Sequence changes in a minibinder against a DUF1266 domain-containing protein from Xenorhabdus szentirmaii

Target, DUF1266 domain-containing protein: MRDELSELSKLEFDEMLAGIQQSDMNESDKQETIWRYTMMYNNENDIQNIQYLAWDYVRFSMLCLNGCKLQYISEQEAKNWTLMLAPLLRRIYGGWDNLWYHFALTRWFWASTDEDWAECQMEYVNIIRALLNDENSPANAVDWNSDLPPIETHSFSQALTEVLAKQNPEIDFNEVHGAIREQVRADEL
Binder, starting design: MKNIATKFFALLPIIYLAIDLPAKGGKKMIEKLKKKLKESGSNSPITKFLLKLLEKIEKEHEDDDDEDEEEDEELEEEFENIVDFFIEQ

The two are predicted to dock like this:
């Protein structure tokens, strides 16, 4: 929907909002929808350029952790499933701070009903700084560019790329897929 | 590089805890997670860090009313799983 909103003239956008206001939705849902479309149309906080992979990936890691705790998968399987996207994350995000900021901004955009990002941004930024700067933080034990074990990418990478392409249409997964294969080949050399 | 893979995996749930707990958690949930960490007996750096994080969250939200305890049970399990994972590391 972001591409469709960004192409509307102001008049077309105002007509769309009026249509939502006149719809059969309950009033709370109308106001939330109007707020969210307005944030997207105005490109508030650069939301039109957000990389949603941070949201999907963090949520996927939580599914893997929960699956491990419910004994559907082993801890090693949970780690392997989670880590297969690490090369992709490294190409999209510039570091732990960038990944975490995109996650927080995505949560604000989808979980807020009328909250101003400026009002909650400082809390999230302070938390991210604490995660990065505290001597006891696990982020000090793992550099963003740390070497990771090779992954088995042939058939799994193709299946995962198809799922990610469906959920993240803004990313050119043909370029990403090639980059993942190059990283695997370089690790072999 | 098994240890690096484990640590990379571990950092992803931390952002979930750090961002979603302040947004959706309540004082009772924060207190329960602190109790779990304290009762673990762990003095590890990650346990110290998590306690410090939870205390920071608690302080920033000390005036909030958190009345959605029935909706919190499923969310509580997610946060408890994160804390358990770090205790086990």
């Amino acid at each position: 929907m972001r591409d469709e909103l960004s192409e509307l003239s102001k008049l077309e956008f105002d007509e769309m909002l009026a249509g939502i206001q006149q719809s059969d939705m309950n009033e709370s849902d109308k106001q939330e929808t109007i707020w969210r479309y307005t944030m997207m149309y105005n490109n508030e906080n650069d939301i039109q350029n957000i990389q949603y992979l941070a949201w999907d990936y963090v949520r996927f890691s939580m599914l893997c952790l929960n699956g491990c705790k419910l004994q559907y998968i082993s801890e090693q399987e949970a780690k392997n499933w989670t880590l297969m996207l690490a090369p992709l994350l490294r190409r999209i995000y510039g570091g732990w701070d960038n990944l975490w900021y995109h996650f927080a901004l995505t949560r604000w955009f989808w979980a807020s009903t009328d909250e101003d990002w400026a009002e909650c941004q400082m809390e999230y930024v302070n938390i991210i700084r604490a995660l990065l700067n505290d001597e006891n933080s696990p982020a000090n034990a793992v550099d963003w560019n740390s070497d990771l074990p090779p992954i088995e990418t042939h058939s799994f990478s193709q299946a995962l790329t198809e799922v990610l392409a469906k959920q993240n249409p803004e990313i050119d997964f043909n370029e990403v897929h090639g980059a993942i294969r190059e990283q695997v080949r370089a690790d072999e050399l | 590089m098994k240890n690096i893979a484990t640590k990379f995996f571990a950092l992803l749930p931390i952002i979930y805890l750090a961002i979603d707990l302040p947004a959706k958690g309540g004082k009772k949930m924060i207190e329960k997670l602190k109790k779990k960490l304290k009762e673990s007996g762990s003095n590890s750096p990650i346990t110290k860090f998590l306690l410090k994080l939870l205390e920071k969250i608690e302080k920033e939200h000390e005036d909030d009313d958190d009345e959605d305890e029935e909706e919190d049970e499923e969310l509580e399990e997610e946060f408890e799983n994160i804390v358990d994972f770090f205790i086990e590391q």

Every structure and every binding outcome reported here was computed by a structure prediction model; none was measured in the laboratory.

The first candidate carried three replacements in the starting design, which served as the first reference: K7Q and P13N in the binder's helix 1, and E78D in its helix 4. K7 had lain against A141 and V142 of the target, P13 had rested on M62 and L65, and E78 had come only marginally near M62 and N66. Taken together, the K7Q, P13N and E78D replacements may well bind the target more tightly than the reference, according to the model, and this candidate became the new reference. Q7 kept only a loose approach to A141 and V142. N13 formed a hydrogen bond to S61 while staying against L65, and D78 formed one to N66 while touching M62. The two new hydrogen bonds between polar partners plausibly helped, but the three replacements were not separated.

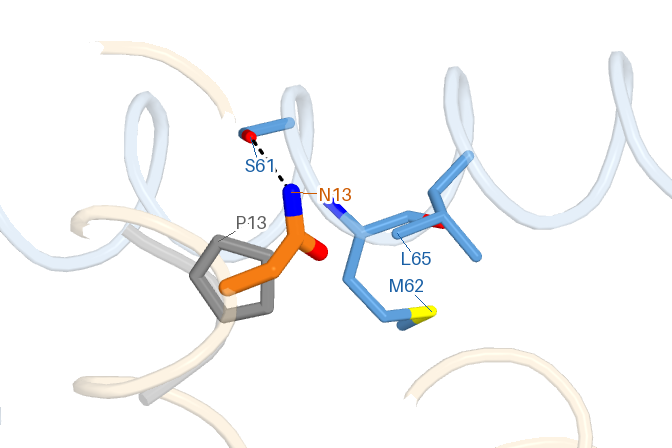
Close-up of P13N, with target residues S61, M62 and L65; the old side chain is gray, the new one orange and the target's residues blue. Here and below, any dashes link polar atoms that lie close in one sampled model; the discussion ignores those that don't recur across predictions.

The next candidate combined T6I, in helix 1, with D84Q, in helix 4. T6 had made a hydrogen bond to the target's K79 and lain against it, while D84 had only skirted K69. The predicted binding outcome for T6I with D84Q, set against the reference, was a large loss, and the reference stayed in place. I6 still touched K79 but no longer hydrogen-bonded to it, and Q84 remained at the edge of K69. Isoleucine's side chain cannot form a hydrogen bond, which may account for part of the loss. D84Q also removed a negative charge near a lysine, and its share is unknown.

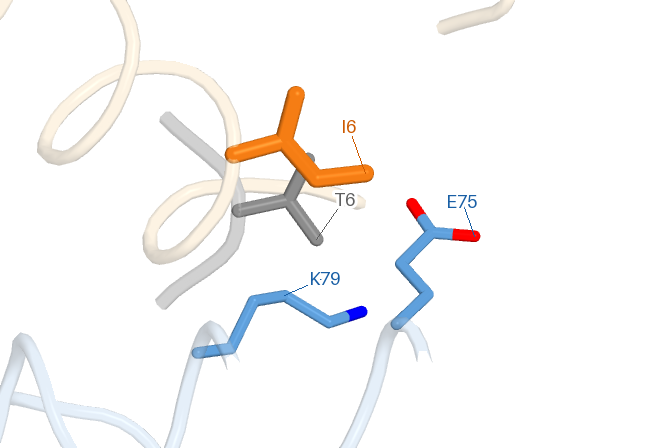
Close-up of T6I, with target residues E75 and K79.

Three helix 1 replacements followed together: Q7L, N13P and D20T. Of these, N13P restored the residue of the starting design. Q7 had sat loosely near A141 and V142, N13 had hydrogen-bonded to S61 and touched L65, and D20 had formed a salt bridge with the target's R107. According to the prediction, the trio made the binder neither better nor worse at holding the target, and the reference was kept. L7 now lay against V142, and P13 against S61, M62 and L65, while T20 only grazed F103 and R107. The added nonpolar contact may have offset the lost hydrogen bond and salt bridge, although a level result for three changes says little about any one of them.

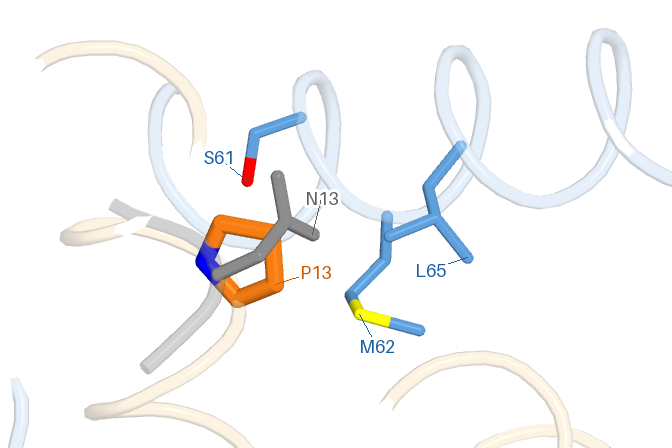
Close-up of N13P, with target residues S61, M62 and L65.

P22L was then tried alone. P22, toward the end of helix 1, had been in contact with the target's Y124. In the P22L variant, the predicted interaction with the target was preserved, with no clear change in either direction, and the reference was not replaced. L22 reached E123, Y124 and I127, a wider contact than proline had made. Elsewhere, however, the hydrogen bond from D78 to N66 and a salt bridge between the binder's E88 and the target's K69 were absent. Those losses may have cancelled what the larger nonpolar side chain added.

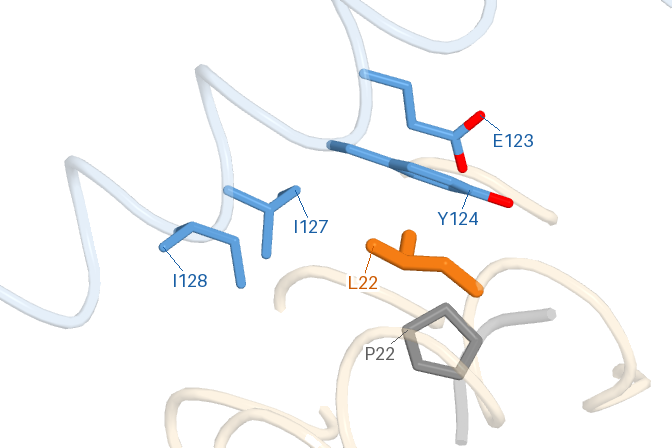
Close-up of P22L, with target residues E123, Y124, I127 and I128.

Two helix 4 replacements came next, D78E and I82K. In the reference, D78 touched M62 and hydrogen-bonded to N66, and I82 rested on the target's L65. By the model's account, D78E with I82K was a heavy loser for binding the target, and the reference stood. Neither E78 nor K82 was placed with enough confidence for its contacts to be read. A positively charged lysine is a poor match for the nonpolar L65, which may have contributed. The effect of lengthening the acidic side chain at position 78 cannot be told apart from it.

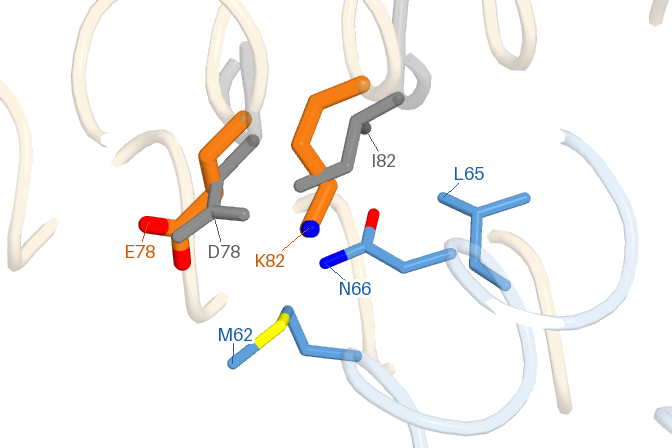
Close-up of I82K and D78E, with target residues M62, L65 and N66.

The following candidate paired I19V with D20T, neighbors in helix 1. I19 had been in contact with W100, F103, A104, R107 and I128 of the target, and D20 had formed a salt bridge with R107. Predicted binding change for I19V with D20T: an increase. The pair was carried forward as the new reference. V19 touched only F103 and A104, and T20 came no more than marginally near F103. The contacts do not explain the gain, since both positions touched less of the target than before. They do suggest that the salt bridge to R107 was dispensable in this setting.

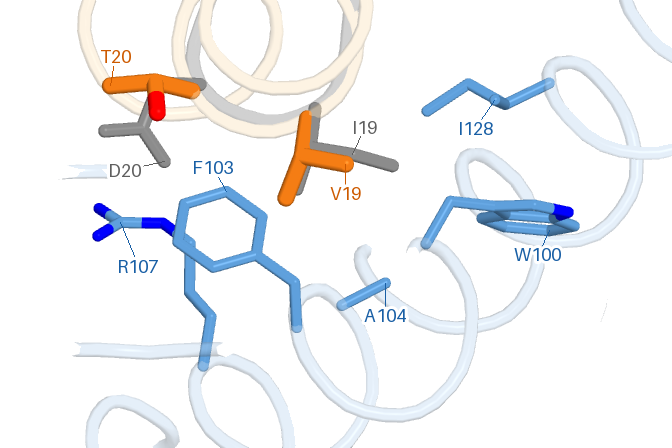
Close-up of I19V and D20T, with target residues W100, F103, A104, R107 and I128.

L12H altered the middle of helix 1, where L12 had lain against Y57, S61 and W96 of the target. Taken alone, the L12H variant may well bind the target less tightly than the reference, by prediction, and it was set aside. H12 kept its contacts with Y57 and W96 but lost S61. The hydrogen bond from N13 to the backbone of M62 also disappeared, as did the contact of A5 with P149. Histidine is more polar than leucine, so it probably suited this largely nonpolar surface less well.

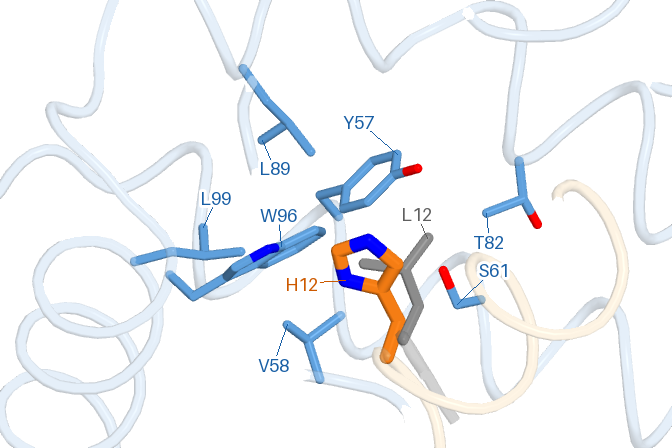
Close-up of L12H, with target residues Y57, V58, S61, T82, L89, W96 and L99.

F8D placed an acidic residue near the start of helix 1. F8 had been surrounded by L83, A86, W96, V142 and L148 of the target. The predicted binding outcome for F8D, with the reference as the point of comparison, was a loss, and the reference was retained. D8 formed a salt bridge with the target's R90 but kept only L83 and W96 among its former neighbors. The likely reason is that one charge pairing did not repay the loss of a large aromatic side chain from a nonpolar pocket.

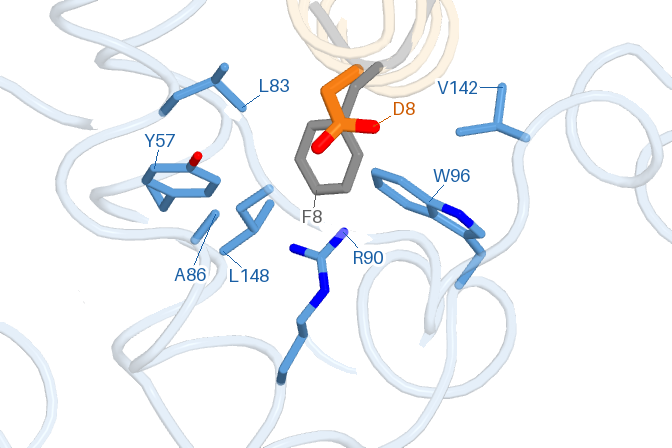
Close-up of F8D, with target residues Y57, L83, A86, R90, W96, V142 and L148.

I82V returned to helix 4, this time with a nonpolar residue. I82 was in contact with the target's L65. According to the prediction, I82V made the binder better at holding the target, and it was carried forward as the new reference. V82 itself sat only loosely near M62 and L65, so its own contacts do not account for the gain. Nearby, N13 regained its hydrogen bond to S61 and touched M62, while P45 in helix 3 met P138. Valine is smaller than isoleucine but still nonpolar, and such a modest trim may have been easily accommodated.

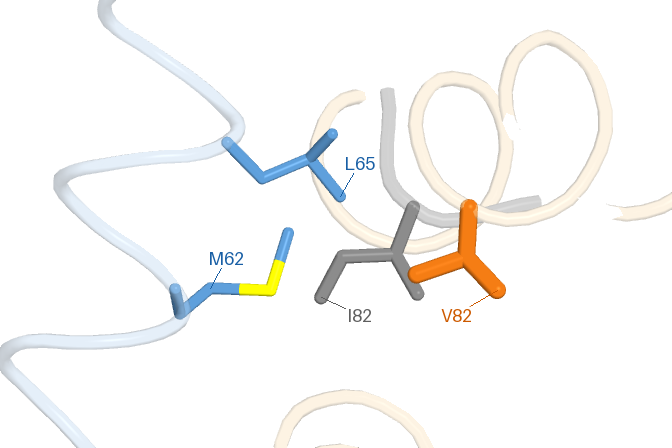
Close-up of I82V, with target residues M62 and L65.

P22L was tested again, now with A23S beside it. P22 had touched Y124, and A23 had rested on the target's R107. In the variant carrying P22L and A23S, the predicted interaction with the target was weakened, and the reference remained. L22 again spread over E123, Y124 and I127, and S23 stayed against R107. Contacts were lost farther along helix 1, including those of Y16 with R59 and F103 and of L12 with W96. P22L alone had been level against an earlier reference, which casts some suspicion on A23S or on the combination, but does not settle the matter.

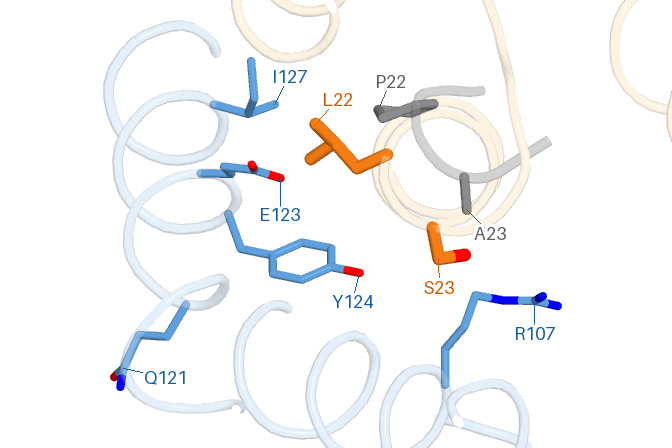
Close-up of P22L and A23S, with target residues R107, Q121, E123, Y124 and I127.

Another candidate joined K52R in helix 3 with L75E and F79A in helix 4. K52 had lain against the target's L131, whereas L75 and F79 had made no steady contact with the target. By the model's account, this trio was a loser for binding the target, and the reference was unchanged. R52 formed a salt bridge with D134 and E75 formed one with R107, while A79 still touched nothing on the target. Among the losses were the hydrogen bond from N13 to S61 and the contact of P45 with P138. Two new charge pairings thus came with a weaker prediction, and the contacts do not show which replacement was responsible.

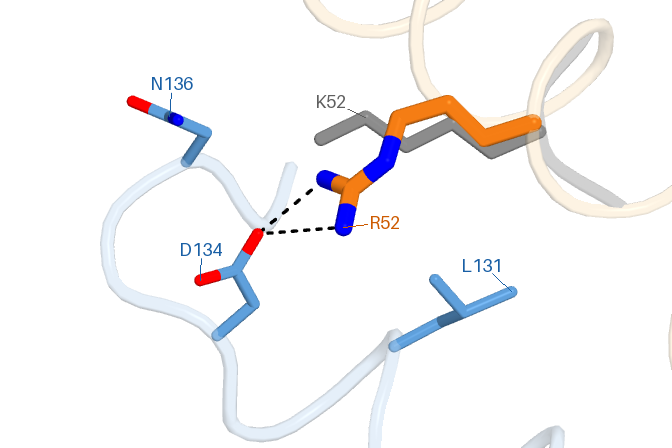
Close-up of K52R, with target residues L131, D134 and N136.

T6E, I15V and D84Q were then combined. T6 had hydrogen-bonded to K79, I15 in helix 1 had been in contact with V58, W96 and W100, and D84 had hovered near K69. Predicted binding change for T6E, I15V and D84Q: a large decrease. The reference was kept. E6 formed a salt bridge with K79, and V15 touched V58, W100, F103 and L131 but no longer W96. Q84 stayed at the margin of K69. Opposite charges at E6 and K79 should attract, so the contacts at that position do not explain the result, and the three effects remain entangled.

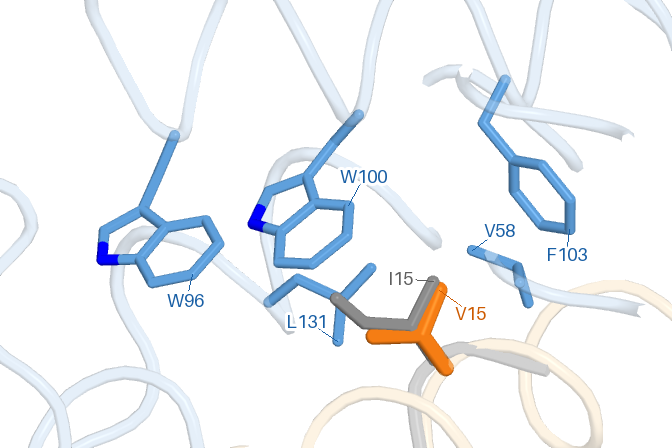
Close-up of I15V, with target residues V58, W96, W100, F103 and L131.

Y16I was a single replacement in helix 1. Y16 had been in contact with V58, R59, M62 and F103 of the target. Taken alone, the Y16I variant may well bind the target far less tightly than the reference, in the model's estimate, and it was not adopted. I16 held on to V58, M62 and F103 but gave up R59. Isoleucine is smaller than tyrosine and has no aromatic ring, so it probably filled this site less well, even though most of the same neighbors were still touched.

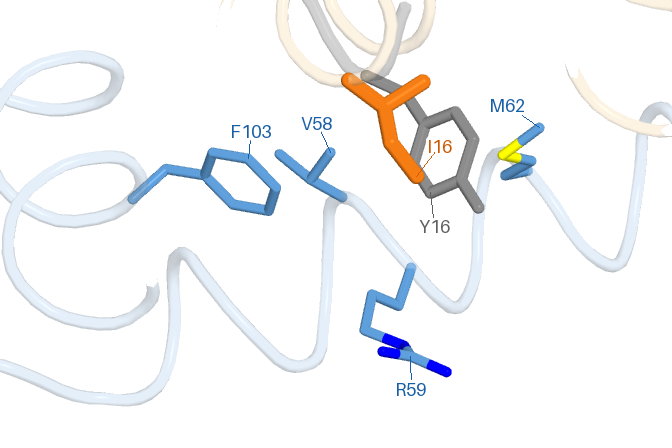
Close-up of Y16I, with target residues V58, R59, M62 and F103.

L12I was paired with A23S. L12 had touched Y57, S61 and W96, and A23 had touched R107. The predicted binding outcome for L12I with A23S, measured against the reference, was a loss, and the reference held. I12 kept all three neighbors and added V58, while S23 hydrogen-bonded to R107 and Q121 and met W117. The local contacts therefore do not explain the result. Small losses appeared elsewhere, including the contact of F8 with V142 and that of Y16 with R59.

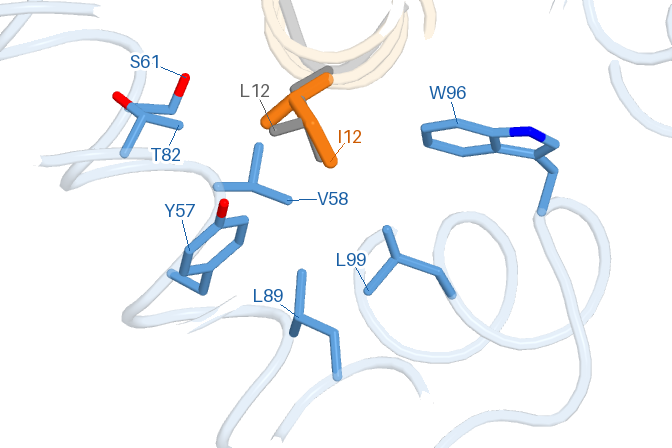
Close-up of L12I, with target residues Y57, V58, S61, T82, L89, W96 and L99.

A5E, at the start of helix 1, was also tested alongside A23S. A5 had rested on the target's P149, and A23 on R107. According to the prediction, A5E with A23S made the binder worse at holding the target, and the reference was retained. E5 touched L83 as well as P149, and S23 hydrogen-bonded to R107 and contacted W117. N13 lost its hydrogen bond to S61 and its contact with M62. A negative charge beside nonpolar L83 and P149 may have been unfavorable, but the part played by A23S was not isolated.

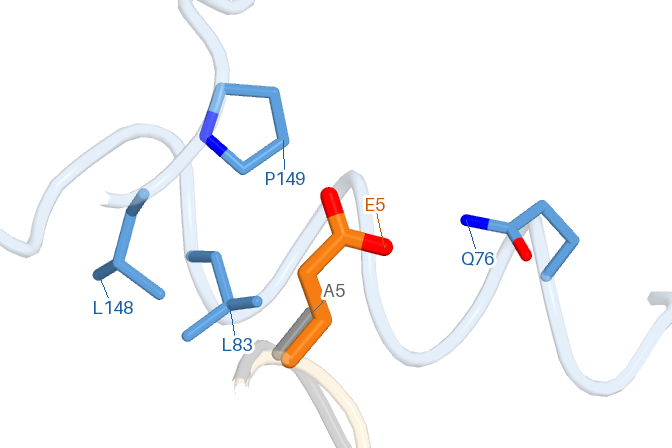
Close-up of A5E, with target residues Q76, L83, L148 and P149.

The last candidate combined Q7K, which restored the starting residue in helix 1, with K56R and I57L in helix 3. Q7 had sat loosely near A141 and V142, K56 had lain against I127, and I57 had barely approached Y124. In this variant, the predicted interaction with the target was weakened, and the reference stood. K7 touched V142, R56 kept I127, and L57 now contacted Y124, while Y16 lost F103. A positive charge beside nonpolar A141 and V142 may have been one cost, although the three replacements were not tested apart.

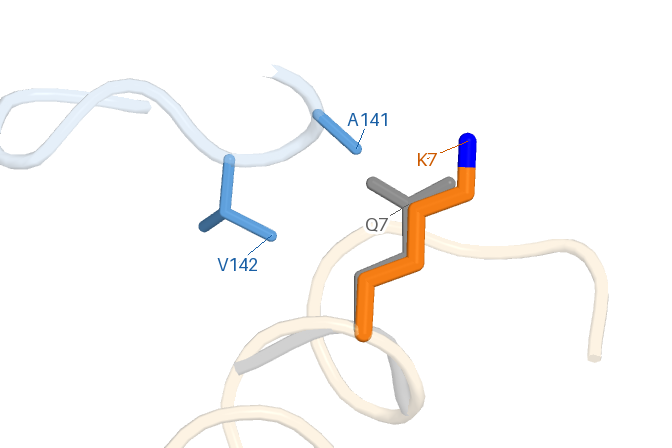
Close-up of Q7K, with target residues A141 and V142.

The best design overall was therefore the reference set by I82V, which carried K7Q, P13N, E78D, I19V, D20T and I82V. It was predicted to bind far better than the starting design.

Final design: MKNIATQFFALLNIIYLAVTLPAKGGKKMIEKLKKKLKESGSNSPITKFLLKLLEKIEKEHEDDDDEDEEEDEELEEDFENVVDFFIEQ

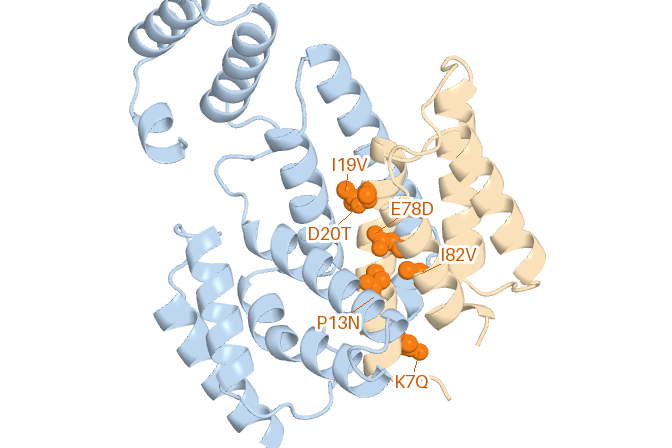
The whole final complex, with the target pale blue, the binder pale orange and the side chains that differ from the starting design shown as orange spheres.

For this target, the predictions favored a binder whose helix 1 carries most of the interface with nonpolar and aromatic side chains. Position 8 favored a large aromatic residue against L83, A86, W96, V142 and L148, and position 16 favored tyrosine against V58, R59, M62 and F103; these two rest on single replacements. Leucine was the best residue tried at position 12, with histidine worse alone and isoleucine worse only in company with A23S. Position 82, near L65, accepted a trim to valine, whereas lysine there was part of a heavy loss.

Polar residues were favored at selected points. Threonine at position 6 is worth keeping for its hydrogen bond to K79, since both candidates that replaced it fell far behind, though each also carried D84Q. Asparagine at 13 and aspartate at 78 offer hydrogen bonds to S61 and N66, but proline at 13 was also part of a level result. Threonine at 20 was tolerated in place of the salt bridge to R107.

The predictions advise against putting charge into the nonpolar pocket around W96 and L148, and against counting on a new salt bridge to make up for lost nonpolar contact. A23S deserves caution, having appeared only in weakened combinations.